Substitutions in a minibinder against the anti-sigma B factor of Franconibacter

Target sequence: MNGSVTFPAALSALPDIAQWLAQHMAPLPVDDAWRYALDLAVCEAAANIIRHALNEQSDCVFSVSFERQPDEVRVEFTDRGAPMPEGAIQRAWNKIGSDSEMDLESGRGVMLILLSVDEFNIARQDGENHTTLIKRTDY

Starting binder sequence: EEEEEEEEEEEEEEREADSEAEIFMLRRRIRFLIIMYATDRNEEAVIELLRYLVDEARENLHEAKSDADVARLKYILGALKLLIKAHKR

Computed backbone of the complex, before any changes:
């Protein structure tokens, strides 16, 4: 279960990704709120990759992996699409902490990810985007 | 004529696929935000995101082409409006 799986860059893959994730989460000793939060974060990250990194080019693919560690779960996406627009994560953090409602269109999926998991990072190395989601399982 | 009919079918299928994916994501967003609202975590941010989801649901409802999608969106929109109203007390 530590290997990666591949999905096409099509939004129609989202239910399959959600089902894949549910199978990996099933043995975890966590409650439904935790499961729904990770489900949302993974689906938002996948949608972001499909729409923005790969531009819904369904002959393109991305991979996702699930890893259980002692105190956390780690989900990592890999794609060779376009890099994340600079500052998008920071802008989402700024929206969460401000009264400005007028700028909510940018980064809304990123804001939901930041609210649902403990760490969210996108790094680019060797022409690949690596999107990492970490949610702690310790209380 | 045949090309025009095929082009219209392709456009309709693309709009239906996009609508299904948007409703899929909207249901998950709503489910998560309801849970966050119930736990009071980041209440102001949650309410701002709920207001955004109302606008998104209205846009999807305006563009929806099937009766099933219209019914789902109307139910979602009603539930969202009630949550936002309850928060203002």
């Amino acid at each position: 279960m530590n290997g990666s799986v591949t999905f096409p860059a099509a939004l129609s893959a989202l239910p399959d990704i959600a089902q894949w994730l549910a199978q990996h989460m099933a043995p975890l000793p966590v409650d439904d709120a935790w499961r729904y939060a990770l489900d949302l974060a993974v689906c938002e990250a996948a949608a972001n990759i499909i729409r923005h990194a790969l531009n819904e080019q369904s002959d393109c693919v991305f991979s996702v992996s699930f890893e259980r560690q002692p105190d956390e779960v780690r989900v990592e996406f890999t794609d060779r699409g376009a890099p994340m627009p600079e500052g998008a994560i920071q802008r989402a953090w700024n929206k969460i902490g401000s009264d400005s409602e007028m700028d909510l269109e940018s980064g809304r999926g990123v804001m939901l990810i930041l609210l649902s998991v403990d760490e969210f990072n996108i790094a680019r190395q060797d022409g690949e985007n690596h999107t990492t989601l970490i949610k702690r399982t310790d209380y | 004529e045949e090309e025009e009919e095929e082009e219209e079918e392709e456009e309709e299928e693309e709009r239906e696929a996009d609508s299904e994916a948007e409703i899929f994501m909207l249901r998950r967003r709503i489910r998560f935000l309801i849970i966050m609202y119930a736990t009071d975590r980041n209440e102001e941010a949650v309410i701002e995101l709920l207001r955004y989801l109302v606008d998104e649901a209205r846009e999807n409802l305006h563009e929806a082409k099937s009766d099933a999608d219209v019914a789902r969106l109307k139910y979602i929109l009603g539930a969202l409006k009630l949550l936002i109203k309850a928060h203002k007390r």

All structures and binding effects described here were computed and would need confirmation by experiment.

(1) Relative to the starting design, A45->V strengthened the predicted association with the target. The starting binder could not be placed reliably, whereas the new model put V45, on binder helix 2, in marginal contact with target I96 and L115. A larger nonpolar side chain plausibly suited this hydrophobic patch. The substitution was kept.

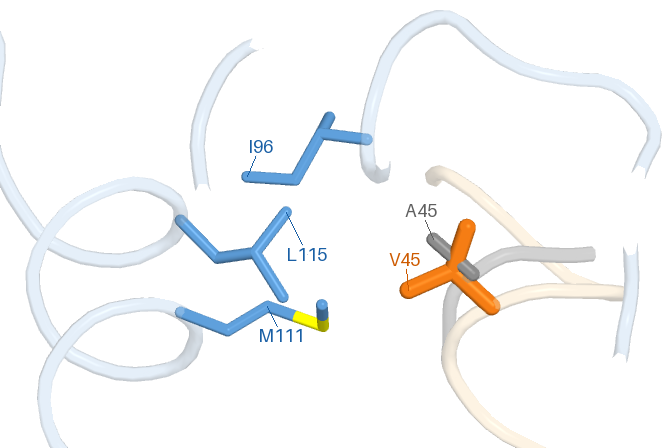
A45->V near target I96, M111 and L115, with the old side chain gray, the new one orange and target residues blue, as in all close-ups. Here and below, any dashes link polar atoms that lie close in one sampled model; the description keeps to bonds found in a majority of the models.

(2) Following R29->K and E56->I, the modelled complex showed poorer binding than the best design so far. Binder R29 had formed a salt bridge with target E44 and rested against target L112, while binder E56 had made no consistent contact. The new design had no well-defined binding mode, so the loss could not be traced to either substitution. Both were dropped.

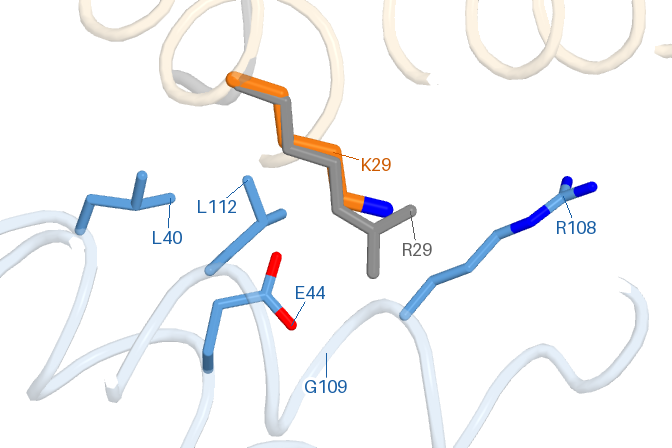
R29->K near target E44, R108 and L112.

(3) According to the model, L26->F likely had no effect on binding. Neither side chain engaged the target, consistent with a position outside the interface. Elsewhere, binder Y52 gained contact with target M111, and binder M36 lost contact with target L115. Leucine was retained.

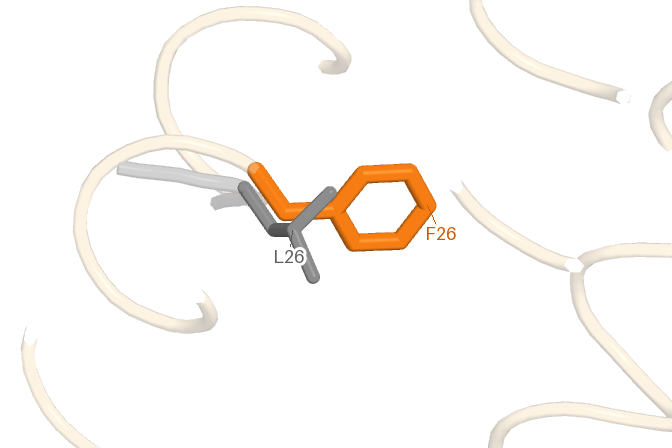
L26->F, with no target residue close enough to be drawn.

(4) In terms of predicted binding, S19->L with E48->K improved on the best design so far. Binder E48 had lain against target M102, whereas K48 hydrogen-bonded to the backbone of target S98 and D99. Binder L49 also gained contact with target L112. Lysine may have suited this acidic target loop better than glutamate, although its effect was not separated from that of position 19, which made no lasting contact. Both were kept.

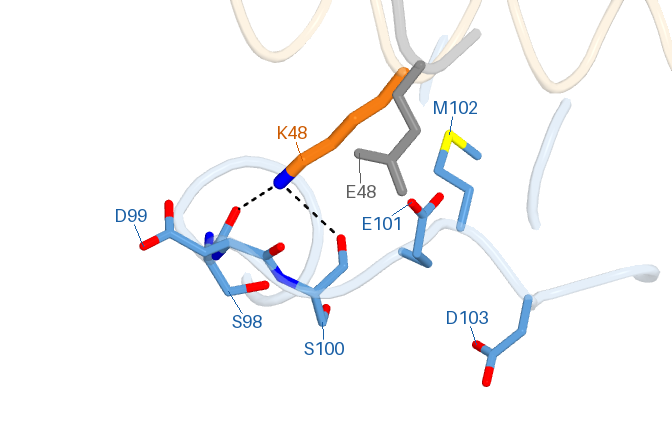
E48->K beside target residues S98 to D103.

(5) Relative to the best design so far, F24->L, F32->W and K48->F greatly weakened the predicted association. Binder F24 had packed against target L14, P15 and C43, and binder F32 against target A37, L40, L115 and S116. No reliable complex emerged afterwards. Leucine may have underfilled one site, tryptophan may have crowded the other, and phenylalanine could not supply lysine's hydrogen bonds. None was kept.

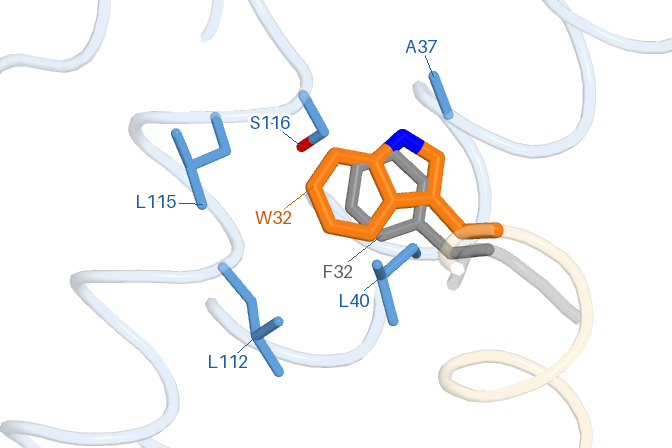
F32->W near target A37, L40, L115 and S116.

(6) Following R28->Y, computed binding was severely impaired. Binder R28 had lain along target D39 and C43 and formed a salt bridge with D39; with tyrosine, the binder's placement became uncertain. This lone substitution suggested that the site favored a long, flexible, positive side chain over a neutral ring. Arginine was retained.

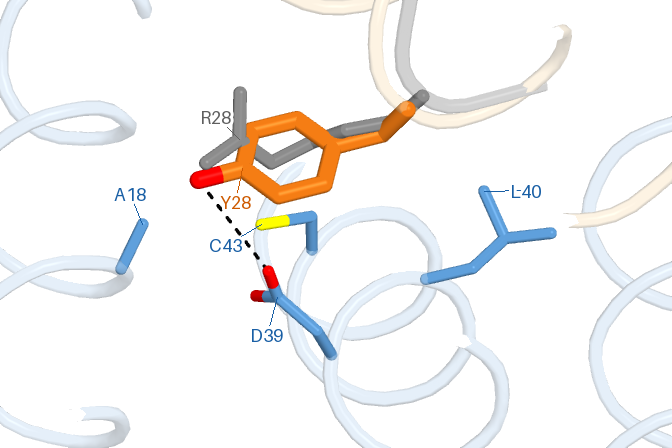
R28->Y near target A18, D39, L40 and C43.

(7) The model indicated that I35->F with V45->Y likely diminished binding by a wide margin. Binder I35 had contacted target A33 and Y36, and binder V45 had contacted target L115. With aromatic rings at both positions, no convincing arrangement was found, perhaps because one or both were too bulky for these sites. Both were discarded.

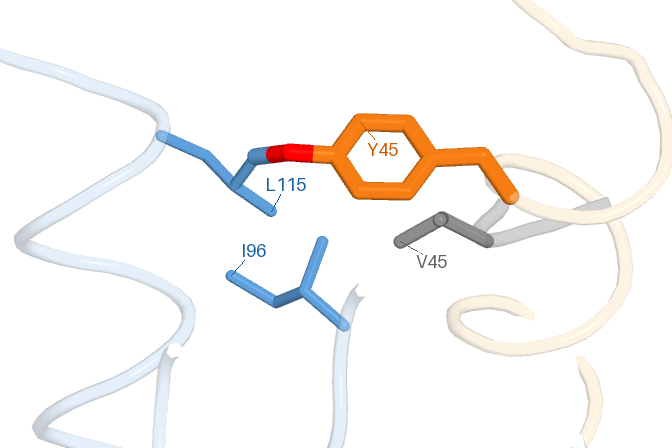
V45->Y near target I96 and L115.

(8) For predicted binding, M25->Q was a step backward from the best design so far. Binder M25 had packed against target L14, C43 and E44. Glutamine still reached L14 and hydrogen-bonded to target E44 and R51, but no longer packed against C43 or E44. The new bonds apparently did not repay the lost nonpolar contact and the cost of removing water from an amide. Methionine was retained.

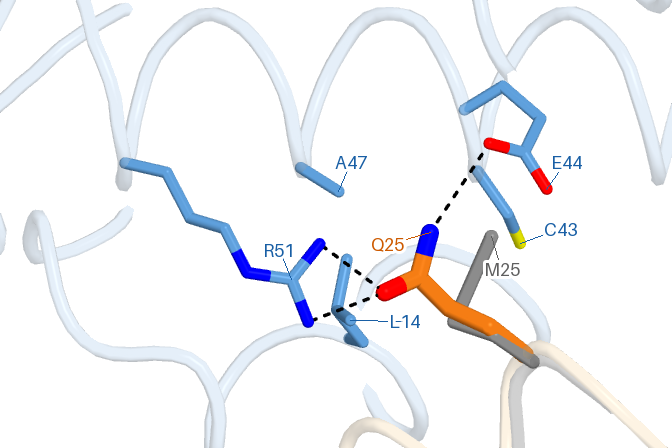
M25->Q near target L14, C43, E44 and R51.

(9) Compared with the best design so far, E2->G, V45->L and Y52->S strengthened the modelled association. Binder L45 reached target I96 as well as L115, and binder S52 hydrogen-bonded to target R108, against which the tyrosine had rested. R108 also gained packing from binder L49 and a salt bridge with binder E56, possibly because removing the ring made room. Position 2 remained outside the interface. All three were carried forward, their separate contributions unresolved.

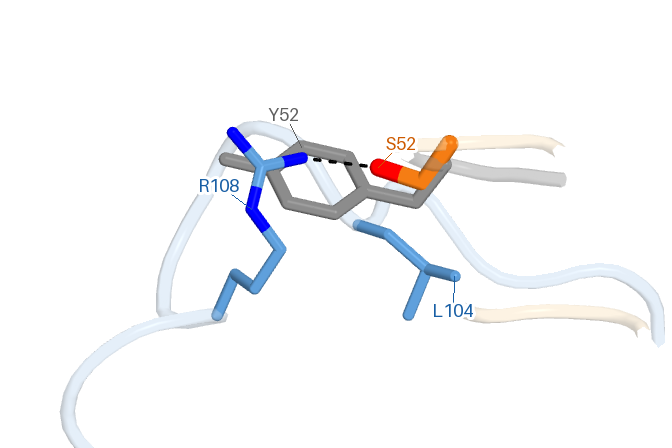
Y52->S near target L104 and R108.

(10) After A21->K, R29->M and R31->E, predicted binding was much poorer. Binder A21 had sat against target L11, binder R29 had paired with target E44, and binder R31 had contacted target Y36 while pairing with D39. The new binder could not be positioned with confidence. Possible causes included a charge beside nonpolar L11, a glutamate facing acidic D39, and the removal of both arginines together. None was kept.

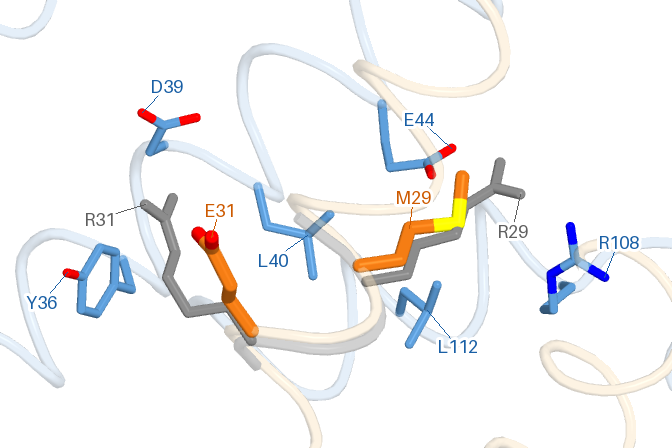
R29->M and R31->E near target Y36, D39, E44 and L112.

(11) By the model's estimate, E22->D with E56->D likely enhanced binding. Each shortened an acidic binder side chain while preserving its salt bridge, position 22 with target R51 and position 56 with target R108. Binder M25 lost contact with target L14. The contacts did not explain the gain, although shorter side chains may give up less flexibility on pairing. Both were kept.

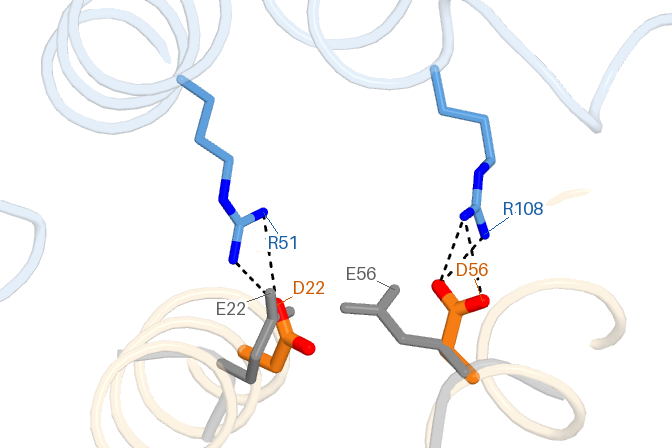
E22->D and E56->D with target R51 and R108.

(12) In terms of computed binding, R31->F, F32->H and D56->E were a large step backward. Binder F31 stayed against target Y36 but lacked the salt bridge to D39. Binder H32 still contacted target A37 and L40 and hydrogen-bonded to S116, but gave up packing with L112, L115 and S116. Binder E56 remained paired with target R108. The losses presumably outweighed new contacts of binder M25 and S52 with target L14 and L104, respectively. All three were discarded.

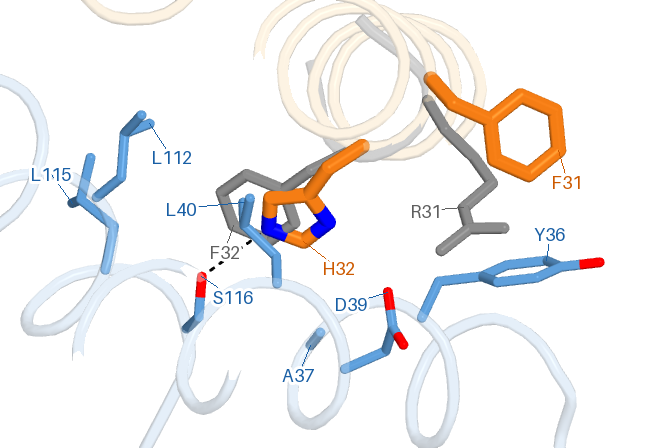
R31->F and F32->H near target Y36, D39, L40, L115 and S116.

(13) Relative to the best design so far, D18->S did not appreciably alter the predicted association. Binder D18 had formed a salt bridge with target R51 but also lay near the like charge of target E56. Serine only grazed target L11 and R51, so losing an attraction and a repulsion together may have balanced out. Aspartate was retained.

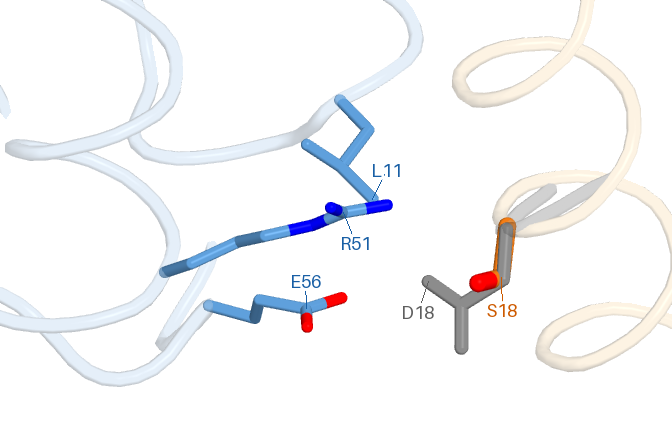
D18->S near target L11, R51 and E56.

(14) Following R29->T and H62->G, the modelled complex showed essentially unchanged binding. Binder T29 kept the contact with target L112, losing both the salt bridge to target E44 and the like-charge approach to target R108. Position 62 engaged the target in neither form. Binder L49, S52 and L53 gained contacts with target L112, L104 and R108, respectively. These gains and the relieved repulsion may have offset the missing salt bridge. Neither substitution was adopted.

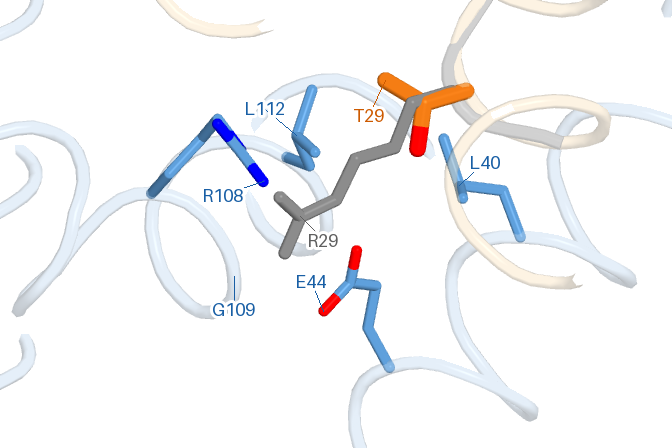
R29->T near target E44, R108 and L112.

(15) According to the model, Y37->I with A79->R likely enhanced binding. Neither binder position, on helices 1 and 3 respectively, made persistent contact with the target before or after, so the interface offered no explanation. An indirect effect on the binder's fold or overall charge was possible. Both were kept.

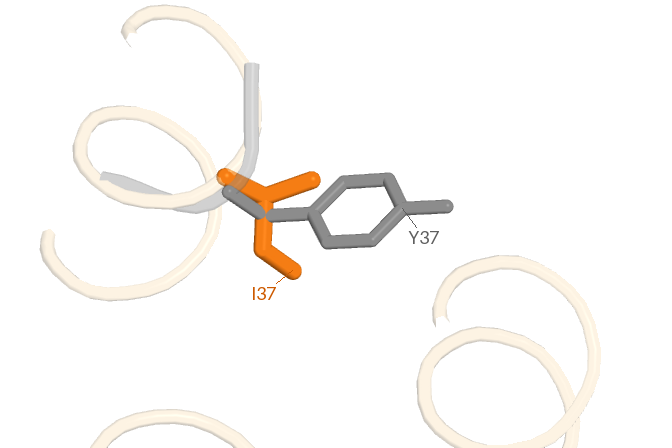
Y37->I, with no target residue close enough to be drawn.

(16) For predicted binding, F32->L with D56->G fell far behind the best design so far. Binder L32 still reached target A37 and L40, but not L115 or S116, and glycine removed the salt bridge to target R108. Binder R41 lost its hydrogen bond to the target L115 backbone, binder L45 lost contact with target M111, and binder E59 approached the like-charged target E105. Reduced packing, the missing charge pair and glycine's tendency to loosen helices could all have contributed. Both were discarded.

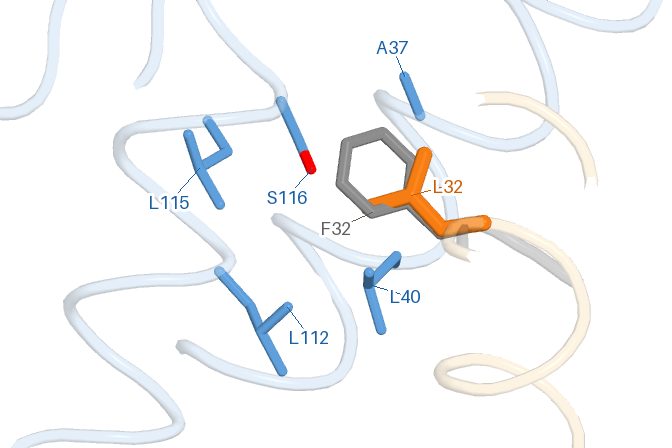
F32->L near target A37, L40, L115 and S116.

Design 15 was the best overall, with a confidently modelled interface and far better predicted binding than the start. Its net substitutions were E2->G, S19->L, E22->D, Y37->I, A45->L, E48->K, Y52->S, E56->D and A79->R.

Final binder sequence: EGEEEEEEEEEEEEREADLEADIFMLRRRIRFLIIMIATDRNEELVIKLLRSLVDDARENLHEAKSDADVARLKYILGRLKLLIKAHKR

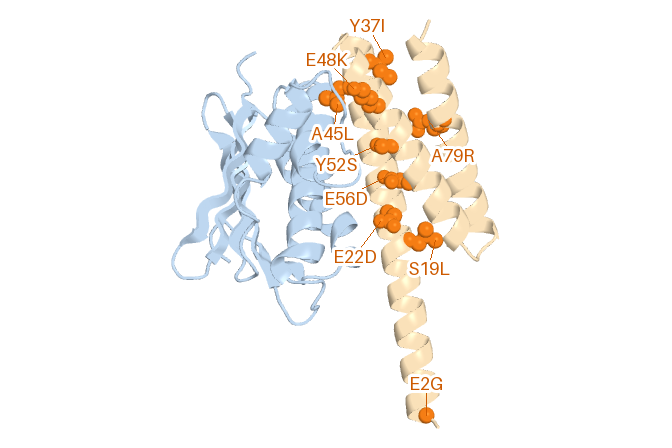
The whole final complex, with the target pale blue, the binder pale orange and side chains that differ from the start as orange spheres.

The predictions favored a hydrophobic interface bordered by complementary charges. On binder helix 1, F24 and M25 covered the surface around target C43, I35 met target A33 and Y36, and F32 spanned target A37, L40, L115 and S116. Every design that replaced F32 fared much worse, although each also carried other substitutions. On helix 2, the models favored a medium-sized aliphatic residue at position 45 against target I96 and L115, with binder L49 meeting target L104 and M111.

Around this core, the favored designs set arginines at binder positions 28 and 31 against target D39, aspartate at 22 against target R51, and serine at 52 and aspartate at 56 against target R108. The salt bridges from binder positions 18 and 29 appeared dispensable. The predictions argued directly against tyrosine at 28 and glutamine at 25. On the weaker evidence of combined substitutions, they also disfavored removing the positive charge at 31, placing aromatic rings at 35 and 45, and placing glycine at 56.